Client: The target is elongation factor P hydroxylase from Cellvibrionales, possibly one domain of it: MPSLSSAAELATEIEIADRICAVFDRCFSAREGLDTRLCGGHPEPFYRPAGEEYSYHRVEFTLDYPASALHEAAHWCVAGAARRQQPDYGYWYAPDGRTEAQQQLFEQVEVKPQAMEWIFSRACGLRFRVSADNLAQGLGPSDAFKAAIFEQVQTYCRQGLPDRAGKFASALAVEFGRPQPLSERLYQLADLS

The starting minibinder is: SREERRRERLEQAEEIAEFFREEAEENGQEADIEIYEDEDGDIEVLVKLTDGNSVQIIWIDVN

The two are predicted to dock like this:
Amino acid sequence: MPSLSSAAELATEIEIADRICAVFDRCFSAREGLDTRLCGGHPEPFYRPAGEEYSYHRVEFTLDYPASALHEAAHWCVAGAARRQQPDYGYWYAPDGRTEAQQQLFEQVEVKPQAMEWIFSRACGLRFRVSADNLAQGLGPSDAFKAAIFEQVQTYCRQGLPDRAGKFASALAVEFGRPQPLSERLYQLADLS
Amino acid sequence: SREERRRERLEQAEEIAEFFREEAEENGQEADIEIYEDEDGDIEVLVKLTDGNSVQIIWIDVN
Repeated sequence: MPSLSSAAELATEIEIADRICAVFDRCFSAREGLDTRLCGGHPEPFYRPAGEEYSYHRVEFTLDYPASALHEAAHWCVAGAARRQQPDYGYWYAPDGRTEAQQQLFEQVEVKPQAMEWIFSRACGLRFRVSADNLAQGLGPSDAFKAAIFEQVQTYCRQGLPDRAGKFASALAVEFGRPQPLSERLYQLADLS
Repeated sequence: SREERRRERLEQAEEIAEFFREEAEENGQEADIEIYEDEDGDIEVLVKLTDGNSVQIIWIDVN
């Protein structure tokens, strides 16, 4: 018999993920040339351009996890127009682990979306954790990677977010009743321990 | 300067492209690589790797 705490925690996460999707869809559905929706309930992430099955674009995220919803939304916010016209399996992962050079490229690619994800997480009142997909070697994200994400967040706080990300972050803060998330003092490097 | 930073990013994009061309050749894959400037002024590198019936798509954001 599952514990009541576990069942209550799952229901709460589903509600949070649903609210995140609702905010995303309010920001980006039915917009000329951008009609995009954030969709949970999938075994793995996938960006599905509008086509025969759906007349709108779909950002599909894993199951009902709020962190997954924000992670995929952040990648979508970084993605340029050409990228958004193609199916995208998310970040390509080496099945046998990455070489050192591949890991450096992975970390470069992830700095901006994970900085955005941290800002989105603060807007929702959720904890952000750095993702490093190459954990098969028993090591977490590098200190250099964490520092780069932190500096990128500080840059976004000083200069603003790109248009889609800024709209979403602001809307999340309103939905969750949280302060404006683009304030440098809200983020500490130690938060990424 | 902004123009100097953009030029540096384009040079970096070409280095990334060459890295993947060499990787693909070593692995017996075909590489189709394109470089884009997106609407935010960032440089993105598309890497499509084809290995028989399998296709891998990797997008790299140049900083």

Consultant: Every structure here, and every verdict on whether a swap strengthens, weakens or preserves binding, is computed rather than measured.

Client: Before I put E23→D in the binder on the order sheet, is it predicted to hurt binding?

Consultant: No, it comes out essentially neutral. The swap shortens an acidic side chain in the binder's first helix by one carbon and keeps its charge. Neither version settles into a reliable position on the target, so there are no contacts to compare. The starting design remains the parent sequence, the best so far, on which the next round builds.

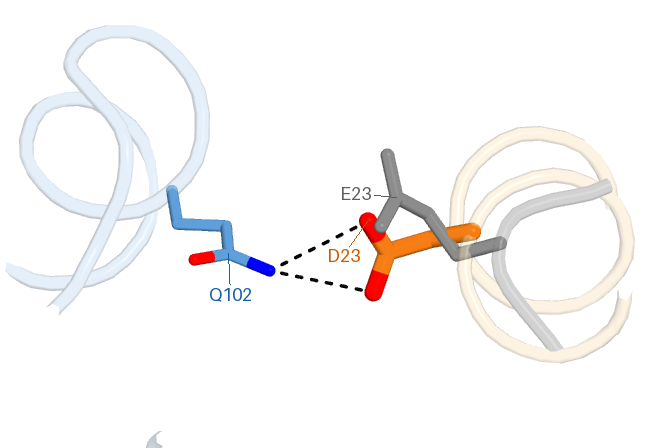
The binder's E23→D swap near target Q102, with the old side chain in gray, the new one in orange and target residues in blue. These views use one predicted model apiece and draw its polar contacts as dashes; the text goes by what most predictions agree on, which may be fewer bonds.

Client: For the E23→K variant, which way does predicted binding move?

Consultant: Downward. Lysine reverses the charge at this helix position. Since aspartate is tolerated, an acid may suit it better than a base, but the inference is weak, because the binder's placement is uncertain with all of these residues. E23 stays.

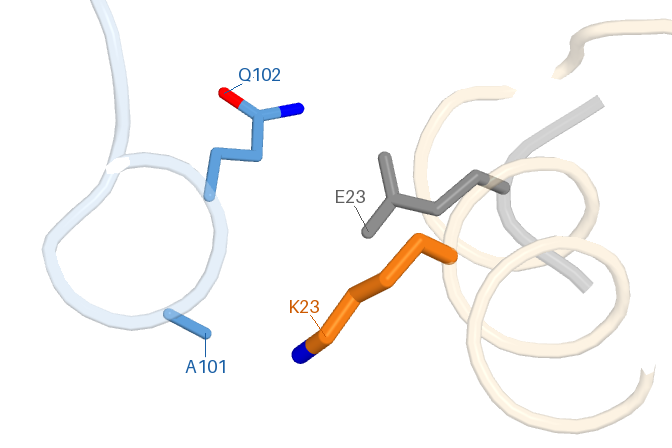
The binder's E23→K swap, shown with target A101 and Q102.

Client: Is complex formation favoured or disfavoured by Q56→W?

Consultant: Neither; the prediction is about the same. A polar amide in the binder's third strand becomes a large aromatic ring. Tryptophan can bury a lot of surface, but no dependable binding arrangement emerges with or without it. We keep Q56.

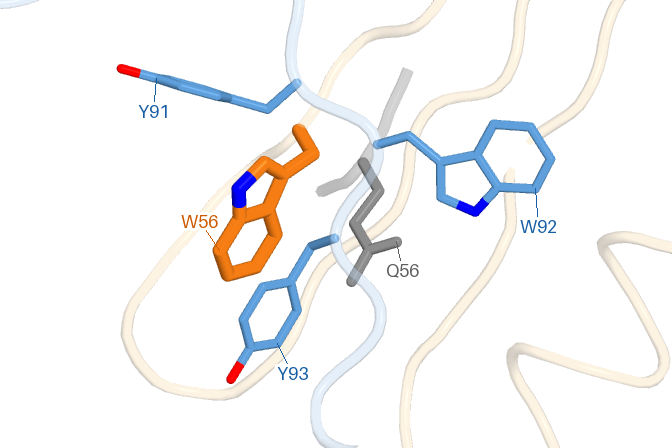
The binder's Q56→W swap, shown with target Y91, W92 and Y93.

Client: I need a short answer for my report: what is the expected effect of I57→V?

Consultant: Little or none. Valine trims one carbon from this third-strand residue while keeping the branched, hydrophobic character that suits a strand. The complex is still too poorly defined to assign contacts, and the parent sequence is unchanged.

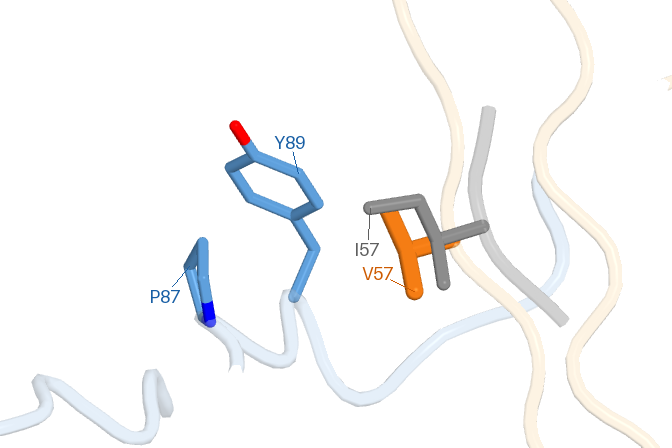
The binder's I57→V swap, shown with target P87 and Y89.

Client: If I order E44→D, should I expect binding to suffer?

Consultant: No, it is predicted to help greatly, and the binder now takes up a well-defined position. D44, in the second strand, lies against target G80 and hydrogen-bonds to the backbone of G80 and R83, around the start of a target helix.

Backbone NH groups at a helix start often lack partners, and a short carboxylate is well suited to accept their hydrogen bonds. Glutamate has the same charge, so the likely difference is reach and flexibility, though E44 offers no reliable contacts for comparison. This variant becomes the parent sequence.

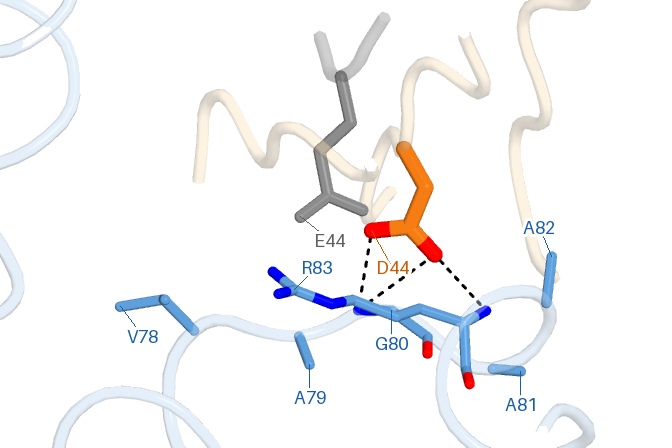
The binder's E44→D swap, shown with target V78, A79, G80, A81, A82 and R83.

Client: In which direction does D61→E shift the computed binding?

Consultant: Sharply downward. In the third strand, D61 rests against target V78 and A79 and forms a salt bridge with R83. E61 keeps the bridge and the V78 contact, loses A79 and reaches target H75 with a hydrogen bond. The binder's N63 also gains a backbone hydrogen bond to target K112.

However, the binder's D44 loses its bond to the R83 backbone. I infer that the longer side chain disturbs the fit nearby, and that the new bonds cannot make up for it. The swap is dropped.

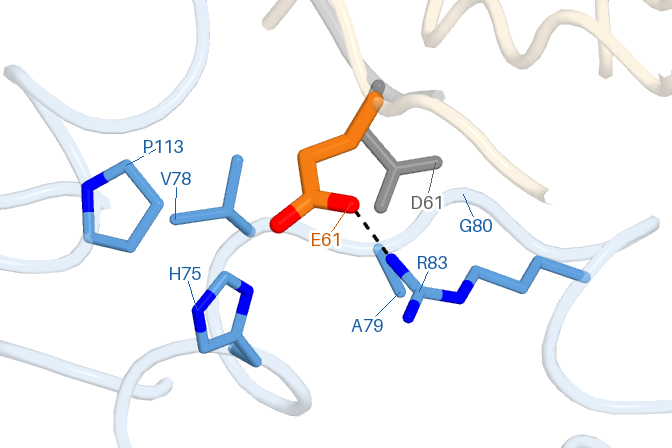
The binder's D61→E swap, shown with target H75, V78, A79, G80, R83 and P113.

Client: Do the predictions favour or disfavour the complex with D42→T?

Consultant: They disfavour it. D42, in the second strand, makes a salt bridge with target R164. Neutral threonine cannot replace that and sits against target G80 instead. The binder's D44 gives up its close fit against G80 and its bond to the R83 backbone, while gaining side-chain contact and a salt bridge with R83.

Elsewhere, binder W59 meets target D88, and binder R9 moves away from the like charge of target K112. Those apparent benefits seem not to offset the lost R164 pairing and the rearranged D44. D42 stays.

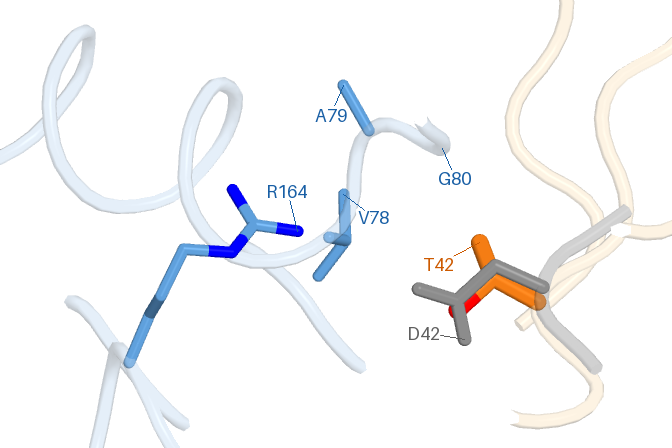
The binder's D42→T swap, shown with target V78, A79, G80 and R164.

Client: Briefly, what is D61→S expected to do?

Consultant: It is expected to enhance binding considerably. Serine keeps the contact with target V78, gives up A79, and replaces the salt bridge to R83 with a hydrogen bond. Meanwhile the binder's D44 comes to rest against R83 with its backbone bonds intact, and W59 reaches target D88.

So a charge at 61 is not required. A smaller polar group may let the neighbouring residues sit closer, and it removes an acid that could compete with D44 around R83. The parent sequence now carries both E44→D and D61→S.

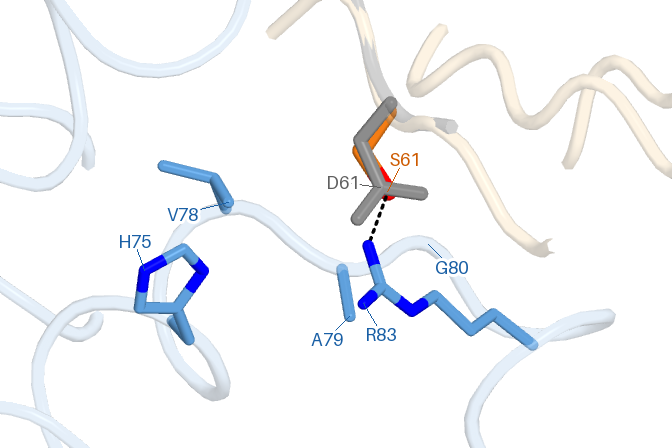
The binder's D61→S swap, shown with target H75, V78, A79, G80 and R83.

Client: Before I60→K goes on the order sheet, does it look harmful?

Consultant: Yes, predicted binding suffers badly. I60, in the third strand, makes a hydrophobic contact with V109 on a target helix. With lysine, the binder no longer has a trustworthy placement at all. The probable cause is that a charged group is costly to bury against valine, which offers it no polar partner. We retain I60.

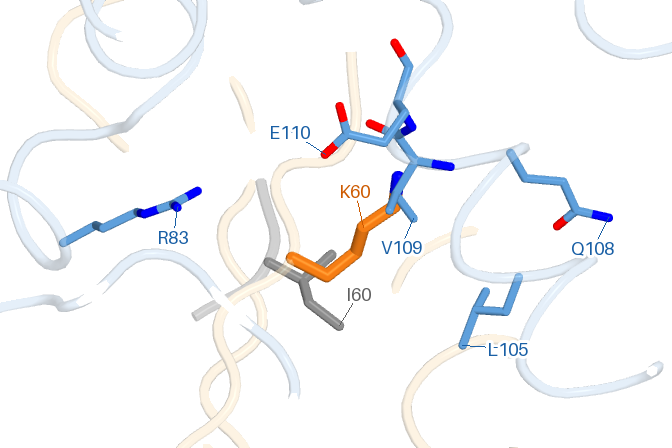
The binder's I60→K variant laid onto the earlier design's pose, shown with target R83, L105, Q108, V109 and E110.

Client: For S61→I, what is the direction of any predicted change?

Consultant: Steeply downward. Serine touches target V78 and hydrogen-bonds to R83; with isoleucine, the modelled complex loses its definition. A hydrophobic residue might seem a good neighbour for valine, but this one is bulkier and has no hydroxyl to offer R83. Together with the glutamate result, that suggests a cramped site. S61 stays.

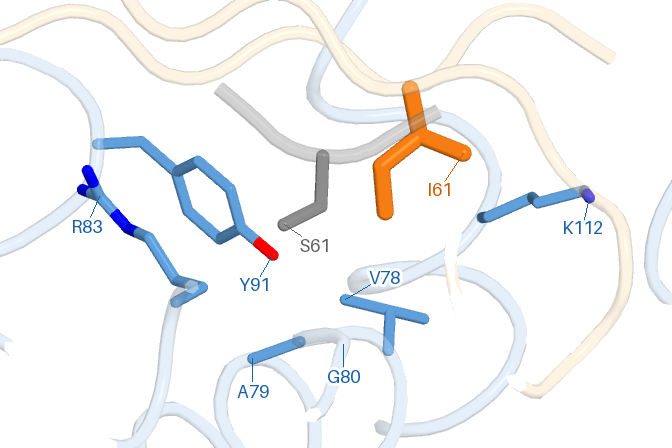
The binder's S61→I swap, shown with target V78, A79, G80, R83, Y91 and K112.

Client: Is the modelled complex favoured or disfavoured by V62→Y?

Consultant: Disfavoured. V62 sits in the binder's terminal loop, where its backbone hydrogen-bonds to target K112. With tyrosine that bond disappears, and the residue only grazes target V109. The binder's F20 also loses contact with target L105.

There are some gains: binder N63 moves its hydrogen bond from the backbone of target V78 to that of C77 while leaning on V78, and D44 adds a bond to the target's A82 backbone. The ring apparently shifts the binder without finding a useful surface of its own. We keep V62.

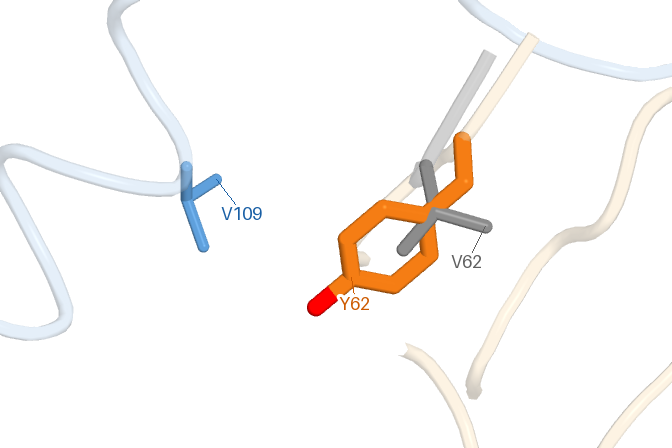
The binder's V62→Y swap, shown with target V109.

Client: For the report, what effect should I expect from Y36→A?

Consultant: Expect much weaker binding. Y36, in the first strand, lies against target A82, which alanine scarcely reaches. A small target residue leaves the binder to supply most of the contact surface, and the ring probably does that job. It may also support the binder's own sheet, since one small contact hardly explains so large a drop. Y36 stays.

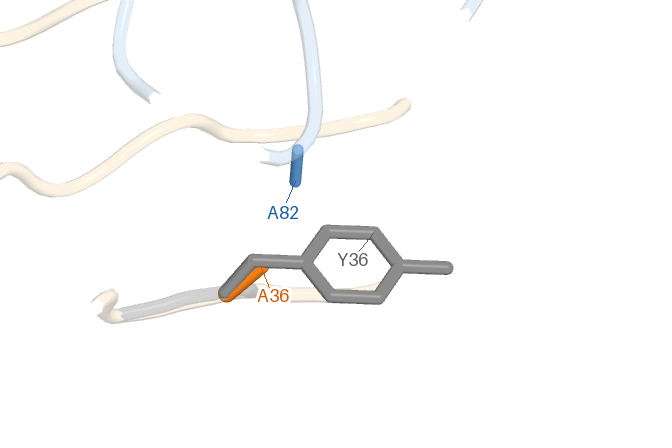
The binder's Y36→A swap, shown with target A82.

Client: Would ordering W59→A cost me binding, according to the predictions?

Consultant: Yes, a great deal. W59, in the third strand, spreads across target A82, R83, Q86 and D88, where a helix runs into a loop. Its flat ring system can cover both a methyl group and the carbon stretches of polar side chains. Alanine removes nearly all that surface, which is presumably why no convincing complex remains. The swap is not carried forward.

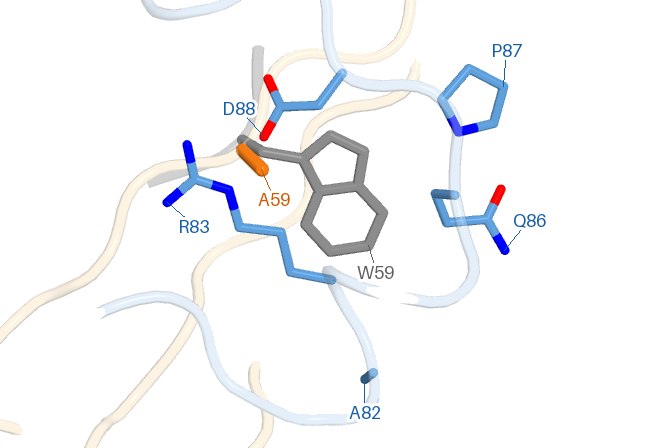
The binder's W59→A swap, shown with target A82, R83, Q86, P87 and D88.

Client: Which way does predicted binding go with S61→W?

Consultant: Far downward. Serine's contacts with target V78 and R83 give way to an arrangement too uncertain to read. Tryptophan can lie favourably against arginine, but there seems to be no room here. Glutamate, isoleucine and tryptophan all fare poorly despite their different chemistry, which points to size as the shared problem. The parent sequence keeps S61.

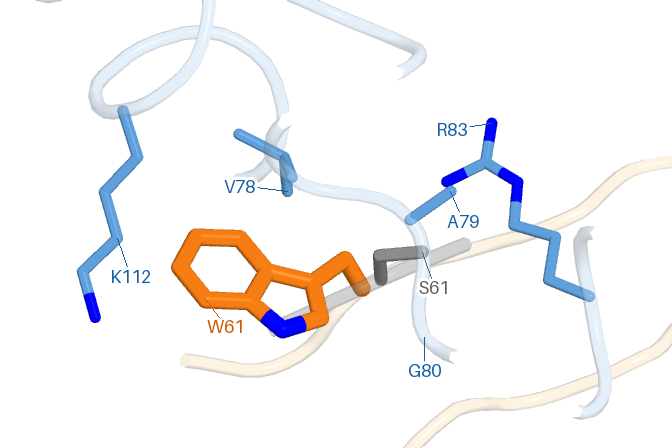
The binder's S61→W swap, shown with target V78, A79, G80, R83 and K112.

Client: Does W59→Y favour or disfavour the predicted complex?

Consultant: It strongly disfavours it. Tyrosine still meets target R83, Q86 and D88, but no longer covers A82. Unlike alanine, it preserves a defined complex, yet being aromatic is not enough. The site seems to need the full breadth of tryptophan's fused rings, so W59 stays.

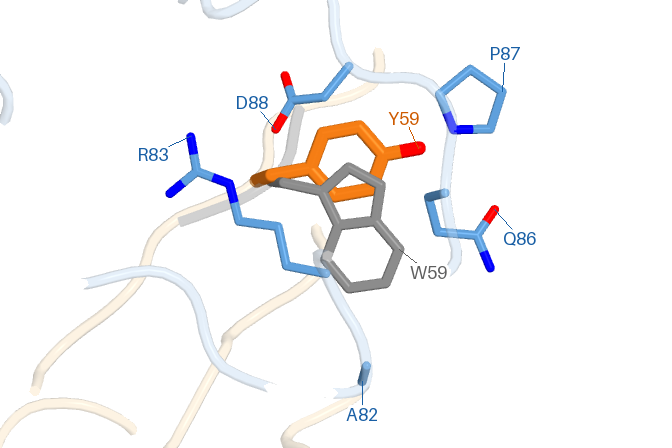
The binder's W59→Y swap, shown with target A82, R83, Q86, P87 and D88.

Client: In short, what is the expected effect of D38→Y?

Consultant: It is expected to diminish binding severely. D38, in the first strand, touches target A81 and hydrogen-bonds to its backbone. Tyrosine keeps those interactions, extends to G80 and A82, and bonds to the A82 backbone too. The binder's S61 also gains a bond to the target's V78 backbone.

But binder D42 loses its salt bridge with target R164, and D44 loses its bond to the R83 backbone. The ring probably gains its local contacts by displacing those neighbours, and it removes a negative charge suited to a helix start. We keep D38.

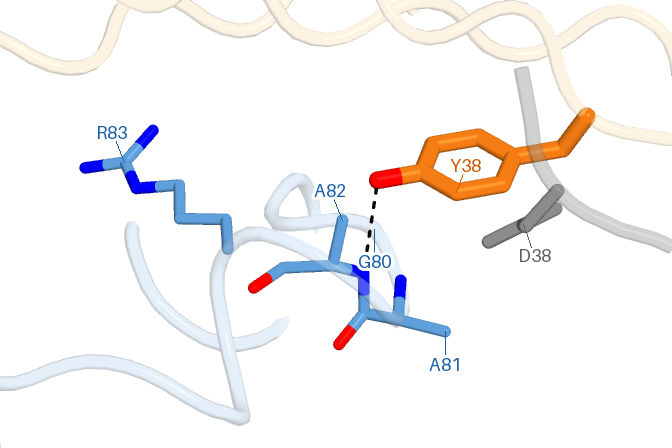
The binder's D38→Y swap, shown with target G80, A81, A82 and R83.

Client: Which design comes out best overall?

Consultant: The one carrying E44→D and D61→S, which is predicted to bind far better than the start, with a confidently modelled interface: SREERRRERLEQAEEIAEFFREEAEENGQEADIEIYEDEDGDIDVLVKLTDGNSVQIIWISVN

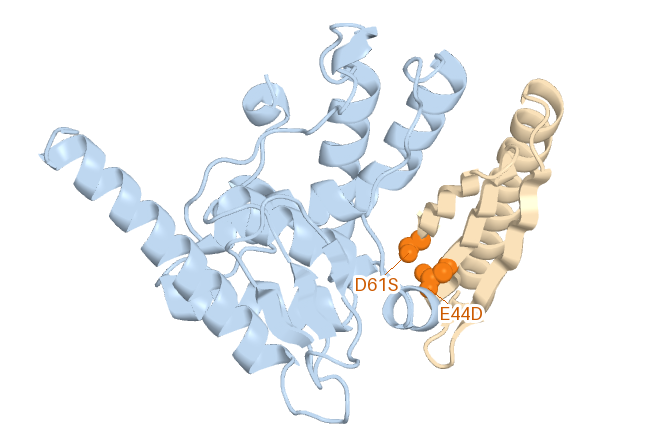
The whole final complex, with the target in pale blue, the binder in pale orange and the side chains that differ from the start as orange spheres.

Client: What does this target want from a binder?

Consultant: The predictions favour short acids around the target's G80 to R83 stretch: binder D44 and D38 to bond with its backbone, and D42 to pair with nearby R164. They favour a small polar serine at binder position 61, beside target V78 and R83, with W59 and Y36 covering target A82.

Hydrophobic side chains suit the other part of the site. Binder I60 meets target V109, while F19, F20 and I58 gather around target W92, with the phenylalanines also touching L105; that aromatic cluster was never varied. Further hydrogen bonds join binder E23 to target Q102, Q56 to the Y93 backbone, V62's backbone to K112, and N63 to the V78 backbone.

The predictions argue against longer or bulkier residues at binder positions 44 and 61, tyrosine at 38 or 62, lysine at 60 or 23, smaller residues at 36 or 59, and losing the acid at 42. Above all, they favour preserving the fit of D44 against the target's backbone, even when a swap offers new contacts elsewhere.